# Shaping a nanobody against the methyltransferase RsmD

The target is RsmD from *Alicyclobacillus*, an enzyme that methylates a guanine in 16S ribosomal RNA. The site is a largely helical surface where charged side chains flank small nonpolar ones.

Target sequence: MRVIAGKWKGHSLQAPKGRDTRPTTDRVKESMFNLLPHQLEGDIVVDLFAGSGALGIEALSRGAKRAVFVDADRRAFNVVRENLTKLDALAQATVWSLDWRRAVAKLSAEVPDVDWVFLDPPYDKALWEPVAMALAEHVQIHGGIVCETPKHHTLPPDMGGFVQVKYKVYGDIAVSVYQPQN

Starting nanobody: EVQLVESGGGVVQPGGSLRLSCAASGFILSDTYNQWYRQAAGIERELIASISDNGVTNYVDSVKGRFTISRDNSENTMYLQMNSLRAEDTGLYYCTALRVGSPSDEGGLYRYWGQGTLVTVSS

Folding the sequences together gives this model.
């Protein structure tokens, strides 16, 4: 896995060891960021199931002001911090080793304004809709939510008032972009 | 029974101070994520201050430097100290607690609201 664009273009990222980590391909990551409706400059982003932190780090590389990285797995937490240390990026980052429910509650108190949330949860748990619903209720999200799913996994056109505005398939993976109504 | 009760609202002159209290019963407040919201007439509630389970605080720009959120765990109560009050601070003030359900829970995030306490800033 490597950084695709921005100030850290070409840097390699370590991945957590383990069967439950699904690395997002460079092609899929590039496509996720191409689907966003505007530049990330000055944005606050959340990588809610961070793994290696590849999505949050890519956002920082492309000009995001701050990134919050969340992963319940302590190994992923350590890898995210190691990758951020290598890039001298710890000052722009907050890293939590929390389950997603505790992370949403903590975001509601500590990060009251968020621009983008990246959702790449473990596929077997089907967490996209419950997580998006909790985010919609408890966190102020101004840009939207970006979901990575298997292509067979159909998400609703509306999740807690976030409406699907983009959808694209890349092999066996789909990327969906949801933005707030109103 | 879970309950949040605000108190300490009242009428105050511009530049004055008030201290709001939010007493919790039926749960431990410091195990939750807590906020103060305010609502002026004809406007939706707005978040103004928050305190996390670890005591980390955040404020919206319009109150930063004037308002202080705090929590007294021995009294199971949180506070909002409001200094340098302005007319635009007039409104109904609500406290909230966001609780994360137990592992055996059906996976809930539960937000509890108080009834509100009125603050009026007038000369």
């Amino acid at each position: 896995m490597r950084v695709i664009a921005g100030k850290w273009k070409g840097h390699s990222l370590q991945a957590p060891k383990g069967r439950d980590t699904r690395p997002t391909t460079d092609r899929v990551k590039e496509s996720m960021f191409n689907l966003l409706p505007h530049q990330l400059e000055g944005d606050i982003v959340v990588d809610l199931f961070a793994g290696s932190g590849a999505l949050g780090i890519e956002a920082l590389s492309r000009g995001a002001k701050r990134a919050v990285f969340v992963d319940a797995d302590r190994r992923a937490f350590n890898v995210v911090r190691e990758n951020l240390t290598k890039l001298d990026a710890l000052a722009q980052a907050t890293v939590w080793s929390l389950d997603w429910r505790r992370a949403v509650a903590k975001l509601s108190a500590e990060v009251p304004d968020v621009d983008w949330v990246f959702l790449d949860p473990p596929y077997d748990k089907a967490l996209w809709e419950p997580v998006a619903m909790a985010l919609a209720e408890h966190v102020q999200i101004h840009g939207g939510i970006v979901c990575e799913t298997p292509k067979h996994h159909t998400l609703p056109p509306d999740m807690g008032g976030f409406v699907q505005v983009k959808y694209k398939v890349y092999g066996d993976i789909a990327v969906s972009v949801y933005q707030p109504q109103n | 029974e879970v309950q949040l009760v605000e108190s300490g609202g009242g009428v105050v002159q511009p530049g004055g101070s008030l201290r709001l209290s939010c007493a919790a019963s039926g749960f431990i407040l410091s195990d939750t994520y807590n906020q103060w919201y305010r609502q002026a007439a004809g406007i939706e509630r707005e978040l103004i201050a928050s305190i996390s389970d670890n005591g980390v605080t955040n404020y919206v720009d319009s109150v930063k430097g004037r308002f202080t959120i705090s929590r007294d765990n021995s009294e199971n109560t949180m506070y909002l100290q409001m200094n340098s009050l302005r007319a635009e601070d007039t409104g109904l003030y609500y406290c909230t607690a966001l609780r994360v359900g137990s592992p055996s829970d059906e996976g809930g995030l539960y937000r509890y609201w108080g009834q509100g306490t009125l603050v009026t800033v007038s000369s």

Residues are numbered sequentially along each chain, without an antibody numbering scheme. All structures and binding changes here are computed, not measured.

## 1. What does Q35L/S50L do to the starting design?

Predicted affinity falls sharply. Originally, the binder's Ser50 in CDR2 rests against target Ala109 and hydrogen-bonds to its backbone, while Gln35 in CDR1 grazes target Ser108 and Ala109. The variant cannot be placed reliably. Leucine cannot supply that hydrogen bond and may crowd the helix. The starting nanobody remains the working design.

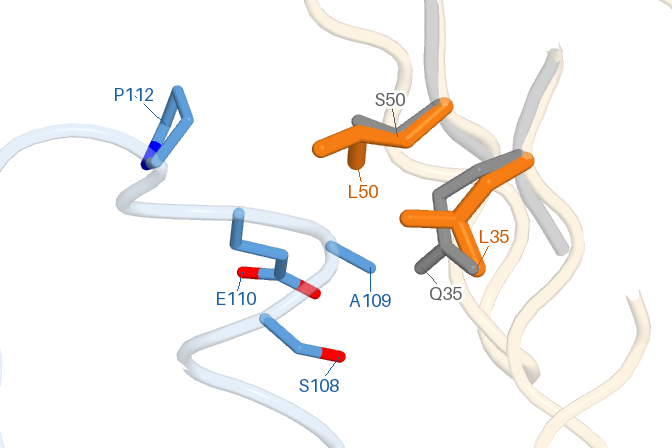
Q35L/S50L near target Ser108, Ala109 and Glu110, with old side chains gray, new ones orange and target residues blue. Here and below, any dashes link polar atoms that lie close in one sampled model; the text follows the consensus of the predictions, so the two can differ.

## 2. How does Y33L/Q35N in CDR1 fare?

It is predicted to bind far worse. The binder's Tyr33 lies across target Ala105, Lys106 and Ala109, with binder Gln35 nearby. Both replacements are shorter and may fail to reach the helix, though no dependable structure confirms this. Neither is kept.

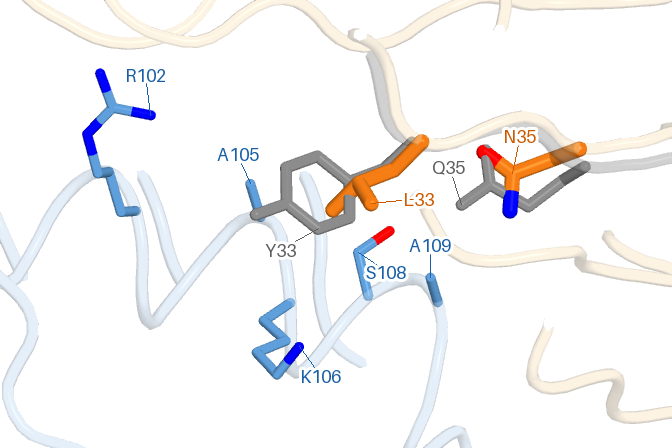
Y33L/Q35N beside target Ala105, Lys106, Ser108 and Ala109.

## 3. What follows from S52D/L98N?

The predicted effect is strongly negative. The binder's Ser52 in CDR2 hydrogen-bonds to target Glu110, and Leu98 in CDR3 covers target Ala105 and His138. The variant's placement is uncertain, but aspartate could repel the glutamate, and asparagine would put a polar amide where leucine offered a nonpolar surface. The working design stands.

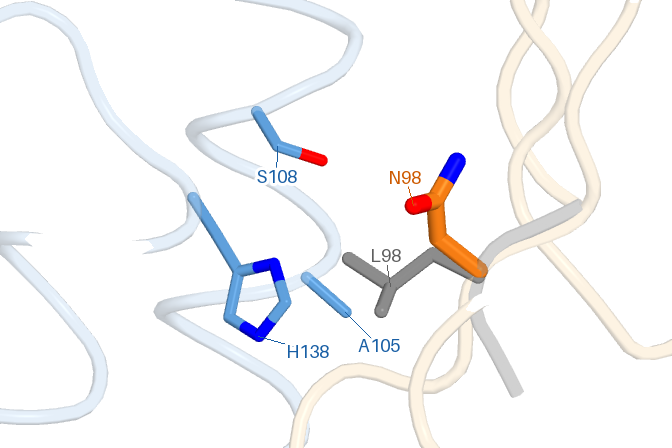
L98N with target Ala105, Ser108 and His138.

## 4. What happens with I51L/L98I?

This pair is predicted to diminish binding greatly. The binder's Ile51 in CDR2 only brushes target Ala109, whereas its Leu98 sits against target Ala105 and His138. No convincing complex emerges for the variant, which is dropped. Because both substitutions preserve size and hydrophobicity, side-chain shape probably matters at one or both positions.

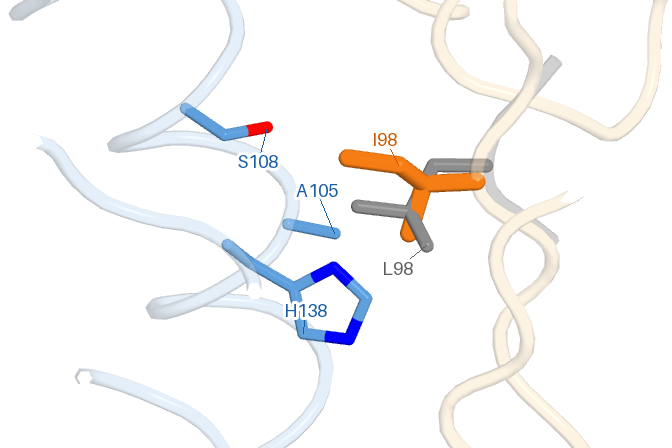
L98I beside target Ala105, Ser108 and His138.

## 5. How does Q35D/S50K affect the design?

Predicted affinity falls steeply. The binder's neutral Gln35 and Ser50 both face target Ala109, which offers no complementary charge. Burying charged groups there could be costly, and lysine needs much more room than serine. With no trustworthy pose, this remains an inference. The pair is discarded.

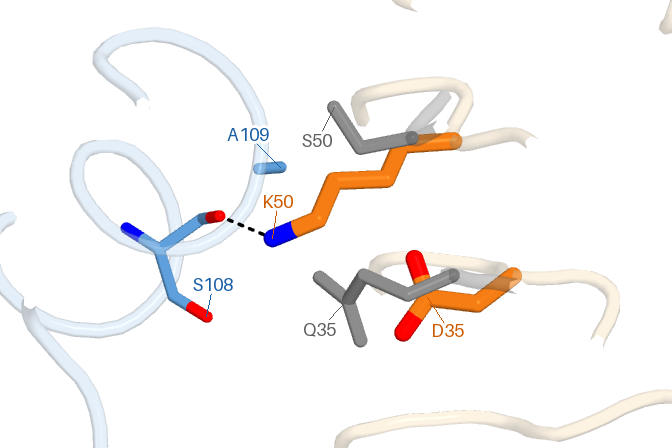
Q35D/S50K near target Ser108 and Ala109.

## 6. What is the effect of L98S/L109Q in CDR3?

The variant is predicted to bind much worse. The binder's Leu109 contacts target Arg101, Val104 and His138, sharing the histidine with binder Leu98. Polar replacements plausibly dismantle this hydrophobic patch, although their contacts cannot be assigned. Both leucines stay.

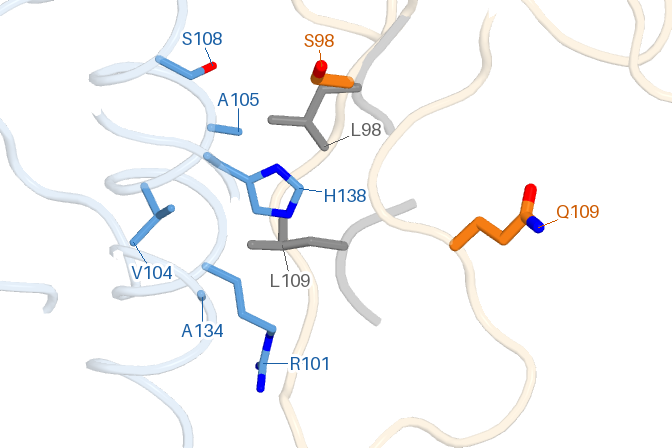
L98S/L109Q among target Arg101, Val104, Ala105 and His138.

## 7. How does V100Q/L109Y compare?

Its predicted effect is large and negative. In CDR3, the binder's Val100 leans on target Arg102, and its Leu109 meets target Val104 and His138. Glutamine adds polarity and tyrosine adds bulk, either of which might spoil the fit. The variant has no well-defined binding position and is set aside.

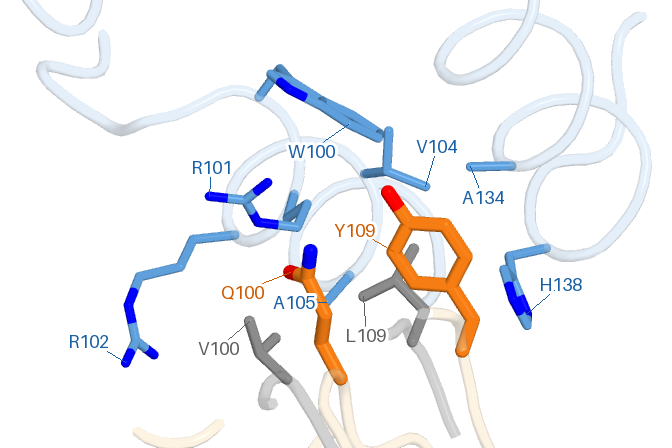
V100Q/L109Y with target Arg101, Arg102, Val104 and His138.

## 8. What does Y33M/S102P change?

Predicted affinity rises. The binder's Met33 covers target Ala105, Lys106 and Ala109 just as tyrosine did, and its flexible chain may fit them more comfortably. Binder position 102 makes no lasting target contact before or after, so proline might act by stiffening CDR3.

Elsewhere, binder Asp53 comes near the similarly charged target Glu110, and binder Asn58 stops packing against that glutamate. These contacts do not explain the gain, and neither substitution can be credited alone. Both enter the working design.

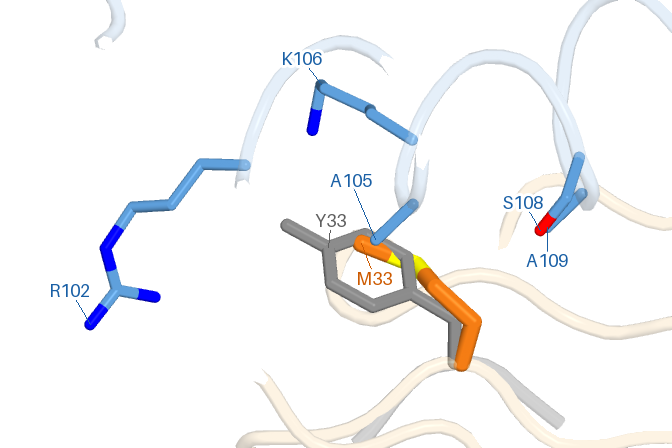
Y33M against target Ala105, Lys106 and Ala109.

## 9. Where does P102E/G107Y in CDR3 lead?

The pair is predicted to boost binding. The binder's Gly107 only skimmed target Arg101, whereas Tyr107 reaches target Pro130, and aromatic rings often pack well against proline. Binder Glu102 gains a backbone hydrogen bond with target Arg101, an interaction that does not require an acidic side chain. Either change could contribute, and both are carried forward.

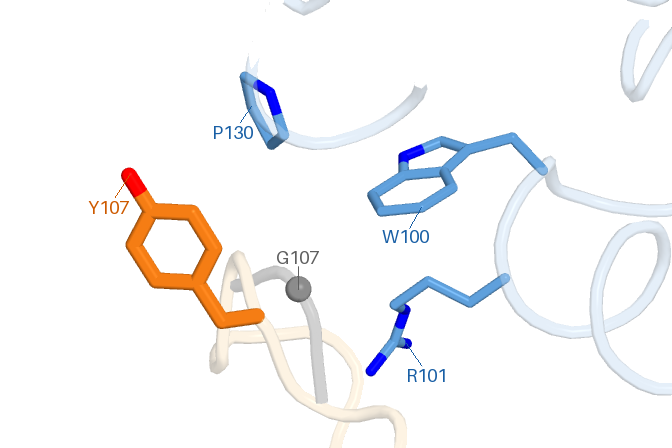
G107Y near target Trp100, Arg101 and Pro130.

## 10. How does the working design respond to Q35L/G101L?

Predicted affinity falls a long way. By now, the binder's Gln35 hydrogen-bonds to both the backbone and side chain of target Ser108, which leucine merely grazes. In CDR3, replacing Gly101 removes its backbone hydrogen bond with target Arg101, and binder Asp105 loses its bond to that arginine too, suggesting a shifted loop. Neither substitution is retained.

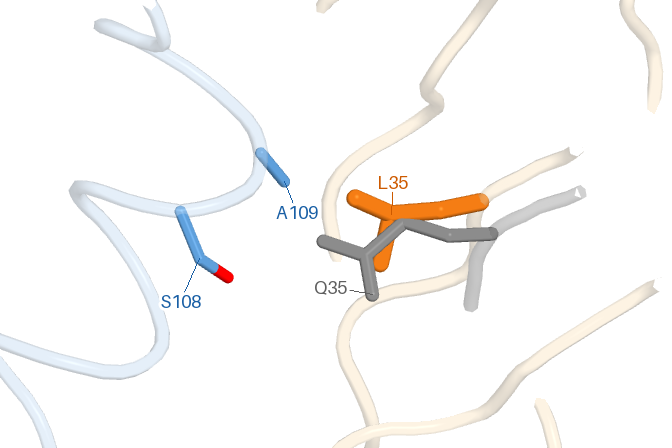
Q35L beside target Ser108 and Ala109.

## 11. What comes of Q35Y/E102D?

The predicted effect is negative. The binder's Tyr35 still hydrogen-bonds to target Ser108 and packs against target Ala109, but lacks glutamine's bond to the serine's backbone. Binder Asp102 preserves the backbone bond with target Arg101, and binder Asp53 gains a salt bridge to target Arg102. The missing bond or the ring's bulk may outweigh these additions. The working design is unchanged.

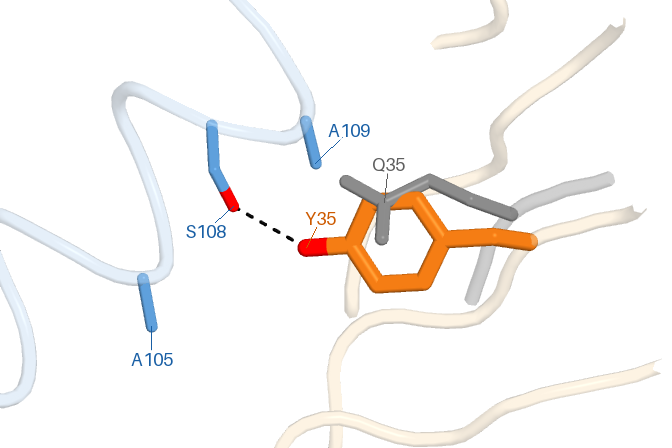
Q35Y with target Ala105, Ser108 and Ala109.

## 12. How does M33I/N54E perform?

It is predicted to bind worse. The binder's Ile33 touches the same residues as methionine. In CDR2, Asn54 made only glancing contacts, while Glu54 forms a salt bridge with target Lys106 but also approaches target Glu110. Binder Asn58 loses its hydrogen bond to that glutamate's backbone. Repulsion and the lost bond may cost more than the bridge returns, and the pair is dropped.

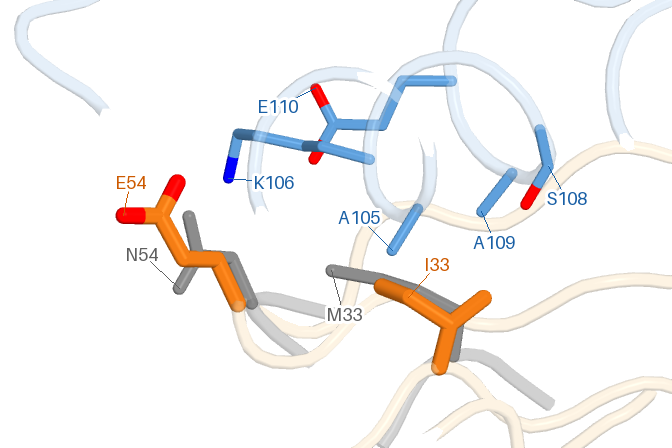
M33I/N54E near target Ala105, Lys106, Ala109 and Glu110.

## 13. What results from E102P/Y110T in CDR3?

The variant is predicted to bind better. Proline returns to binder position 102 and keeps the backbone hydrogen bond with target Arg101, so glutamate is unnecessary for it. Neither tyrosine nor threonine at binder position 110 touches the target consistently. The contacts leave the gain unexplained, though a more favorable loop shape is possible. This becomes the working design.

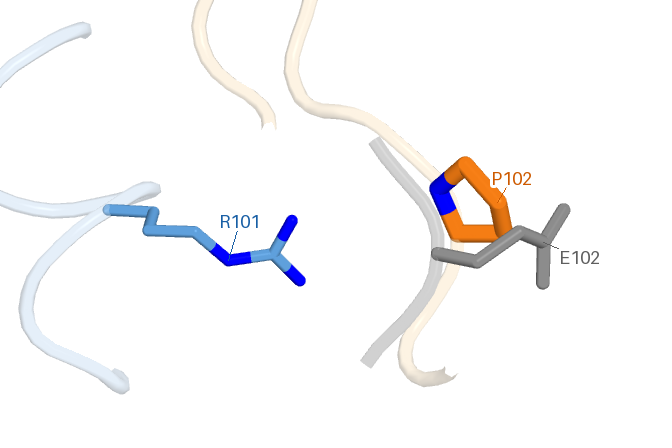
E102P beside target Arg101.

## 14. What does N58H/G108W do?

It is predicted to diminish binding severely. In CDR2, His58 retains contact with target Pro112 but loses asparagine's hydrogen bonds to the backbone of target Ala109 and Glu110. In CDR3, Trp108 trades glycine's backbone bond with target Arg101 for packing against target Trp100, Arg101 and Ala134.

Binder Leu47 and Pro103 also gain packing, yet binder Val100, Gly101 and Pro102 lose their hold on target Arg101. The added surface apparently cannot replace the lost hydrogen bonds. Neither substitution is kept.

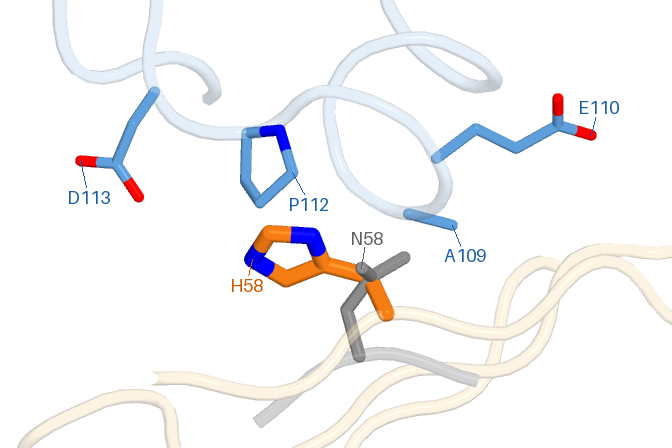
N58H among target Ala109, Glu110, Pro112 and Asp113.

## 15. How does D53S/V56G in CDR2 turn out?

Predicted affinity falls heavily. The binder's Asp53 lies near target Glu110 but also forms a salt bridge with target Lys106, while binder Val56 rests on that glutamate. Serine would relieve the repulsion at the price of the bridge, and glycine would remove packing and may loosen the loop. The variant's pose is too uncertain to check this, and the working design stays.

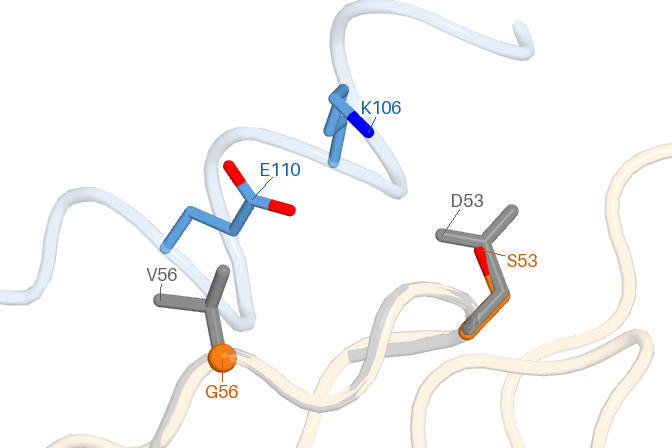
D53S/V56G with target Lys106 and Glu110.

## 16. What is the outcome of I51E/G108I?

The predicted effect is markedly negative. Binder position 51 hardly meets target Ala109 in either form, though glutamate might disturb the nanobody's own core. Binder Ile108 loses glycine's backbone bond with target Arg101, and binder Val100 and Gly101 also lose interactions with that arginine. As with tryptophan, a side chain here may distort the loop.

Binder Tyr107 gains packing against target Asp99 and Arg101, but binder Gln35 gives up a hydrogen bond to target Ser108. The variant is set aside.

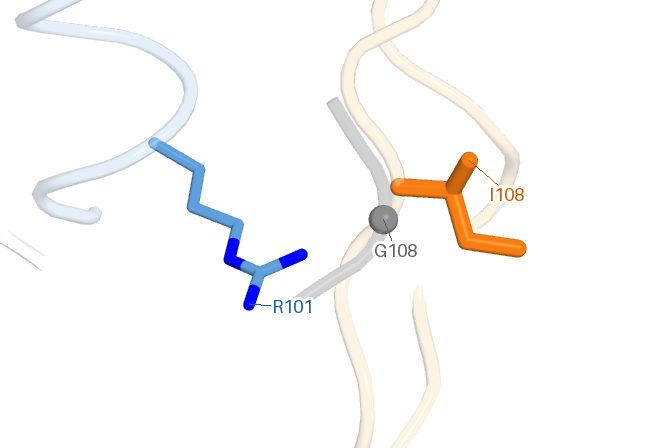
G108I beside target Arg101.

## 17. What happens with V100Q/E106Y in CDR3?

The variant is predicted to bind far worse and is not kept. The binder's Val100 nestles against target Arg101 and Arg102, while its Glu106 lightly touches target Trp100 and Arg101. No reliable complex is obtained. V100Q also appeared in trial 7, which suggests that compact, nonpolar valine suits the arginines' hydrocarbon stems, but neither trial isolates it.

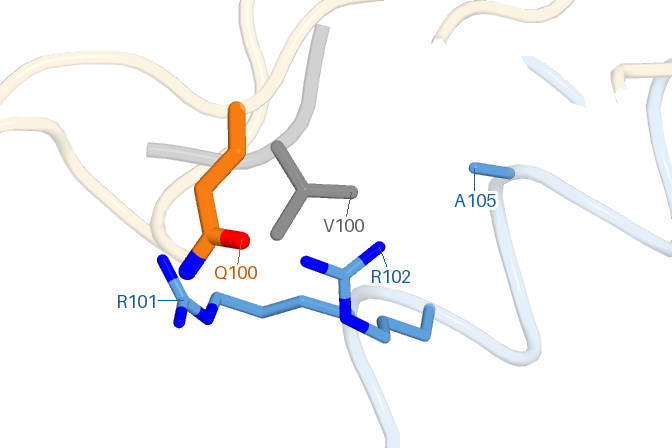
V100Q near target Arg101, Arg102 and Ala105.

## What does this target want from a binder?

The best design overall comes from trial 13. It differs from the start by Y33M/S102P/G107Y/Y110T and is predicted to bind far better, with a confidently modelled interface.

Final nanobody: EVQLVESGGGVVQPGGSLRLSCAASGFILSDTMNQWYRQAAGIERELIASISDNGVTNYVDSVKGRFTISRDNSENTMYLQMNSLRAEDTGLYYCTALRVGPPSDEYGLTRYWGQGTLVTVSS

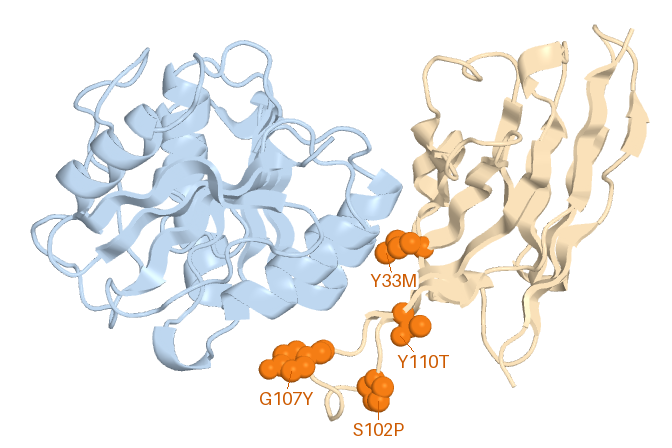
The whole final complex, with the target pale blue, the binder pale orange and side chains that differ from the start as orange spheres.

Because substitutions came in pairs, preferences at single positions are inferred. The predictions favor nonpolar side chains of suitable shape over the target's helices: binder Met33 on target Ala105, Lys106 and Ala109, and binder Leu98 and Leu109 around target His138. Binder Val100 covers the nearby arginines, and an aromatic residue at binder position 107 extends the interface to target Trp100 and Pro130.

They also favor neutral hydrogen-bonding groups, with binder Gln35, Ser52 and Asn58 engaging the target from Ser108 to Glu110. Around these, the binder's small Ser50 and nonpolar Val56 supply packing, and its Asp53 pairs with target Lys106. Target Arg101 is held by backbone hydrogen bonds involving binder Gly101, Pro102, Asp105 and Gly108.

The predictions argue against enlarging those glycines, making the hydrophobic contacts polar, adding acidic groups near target Glu110, or trading backbone hydrogen bonds for bulk.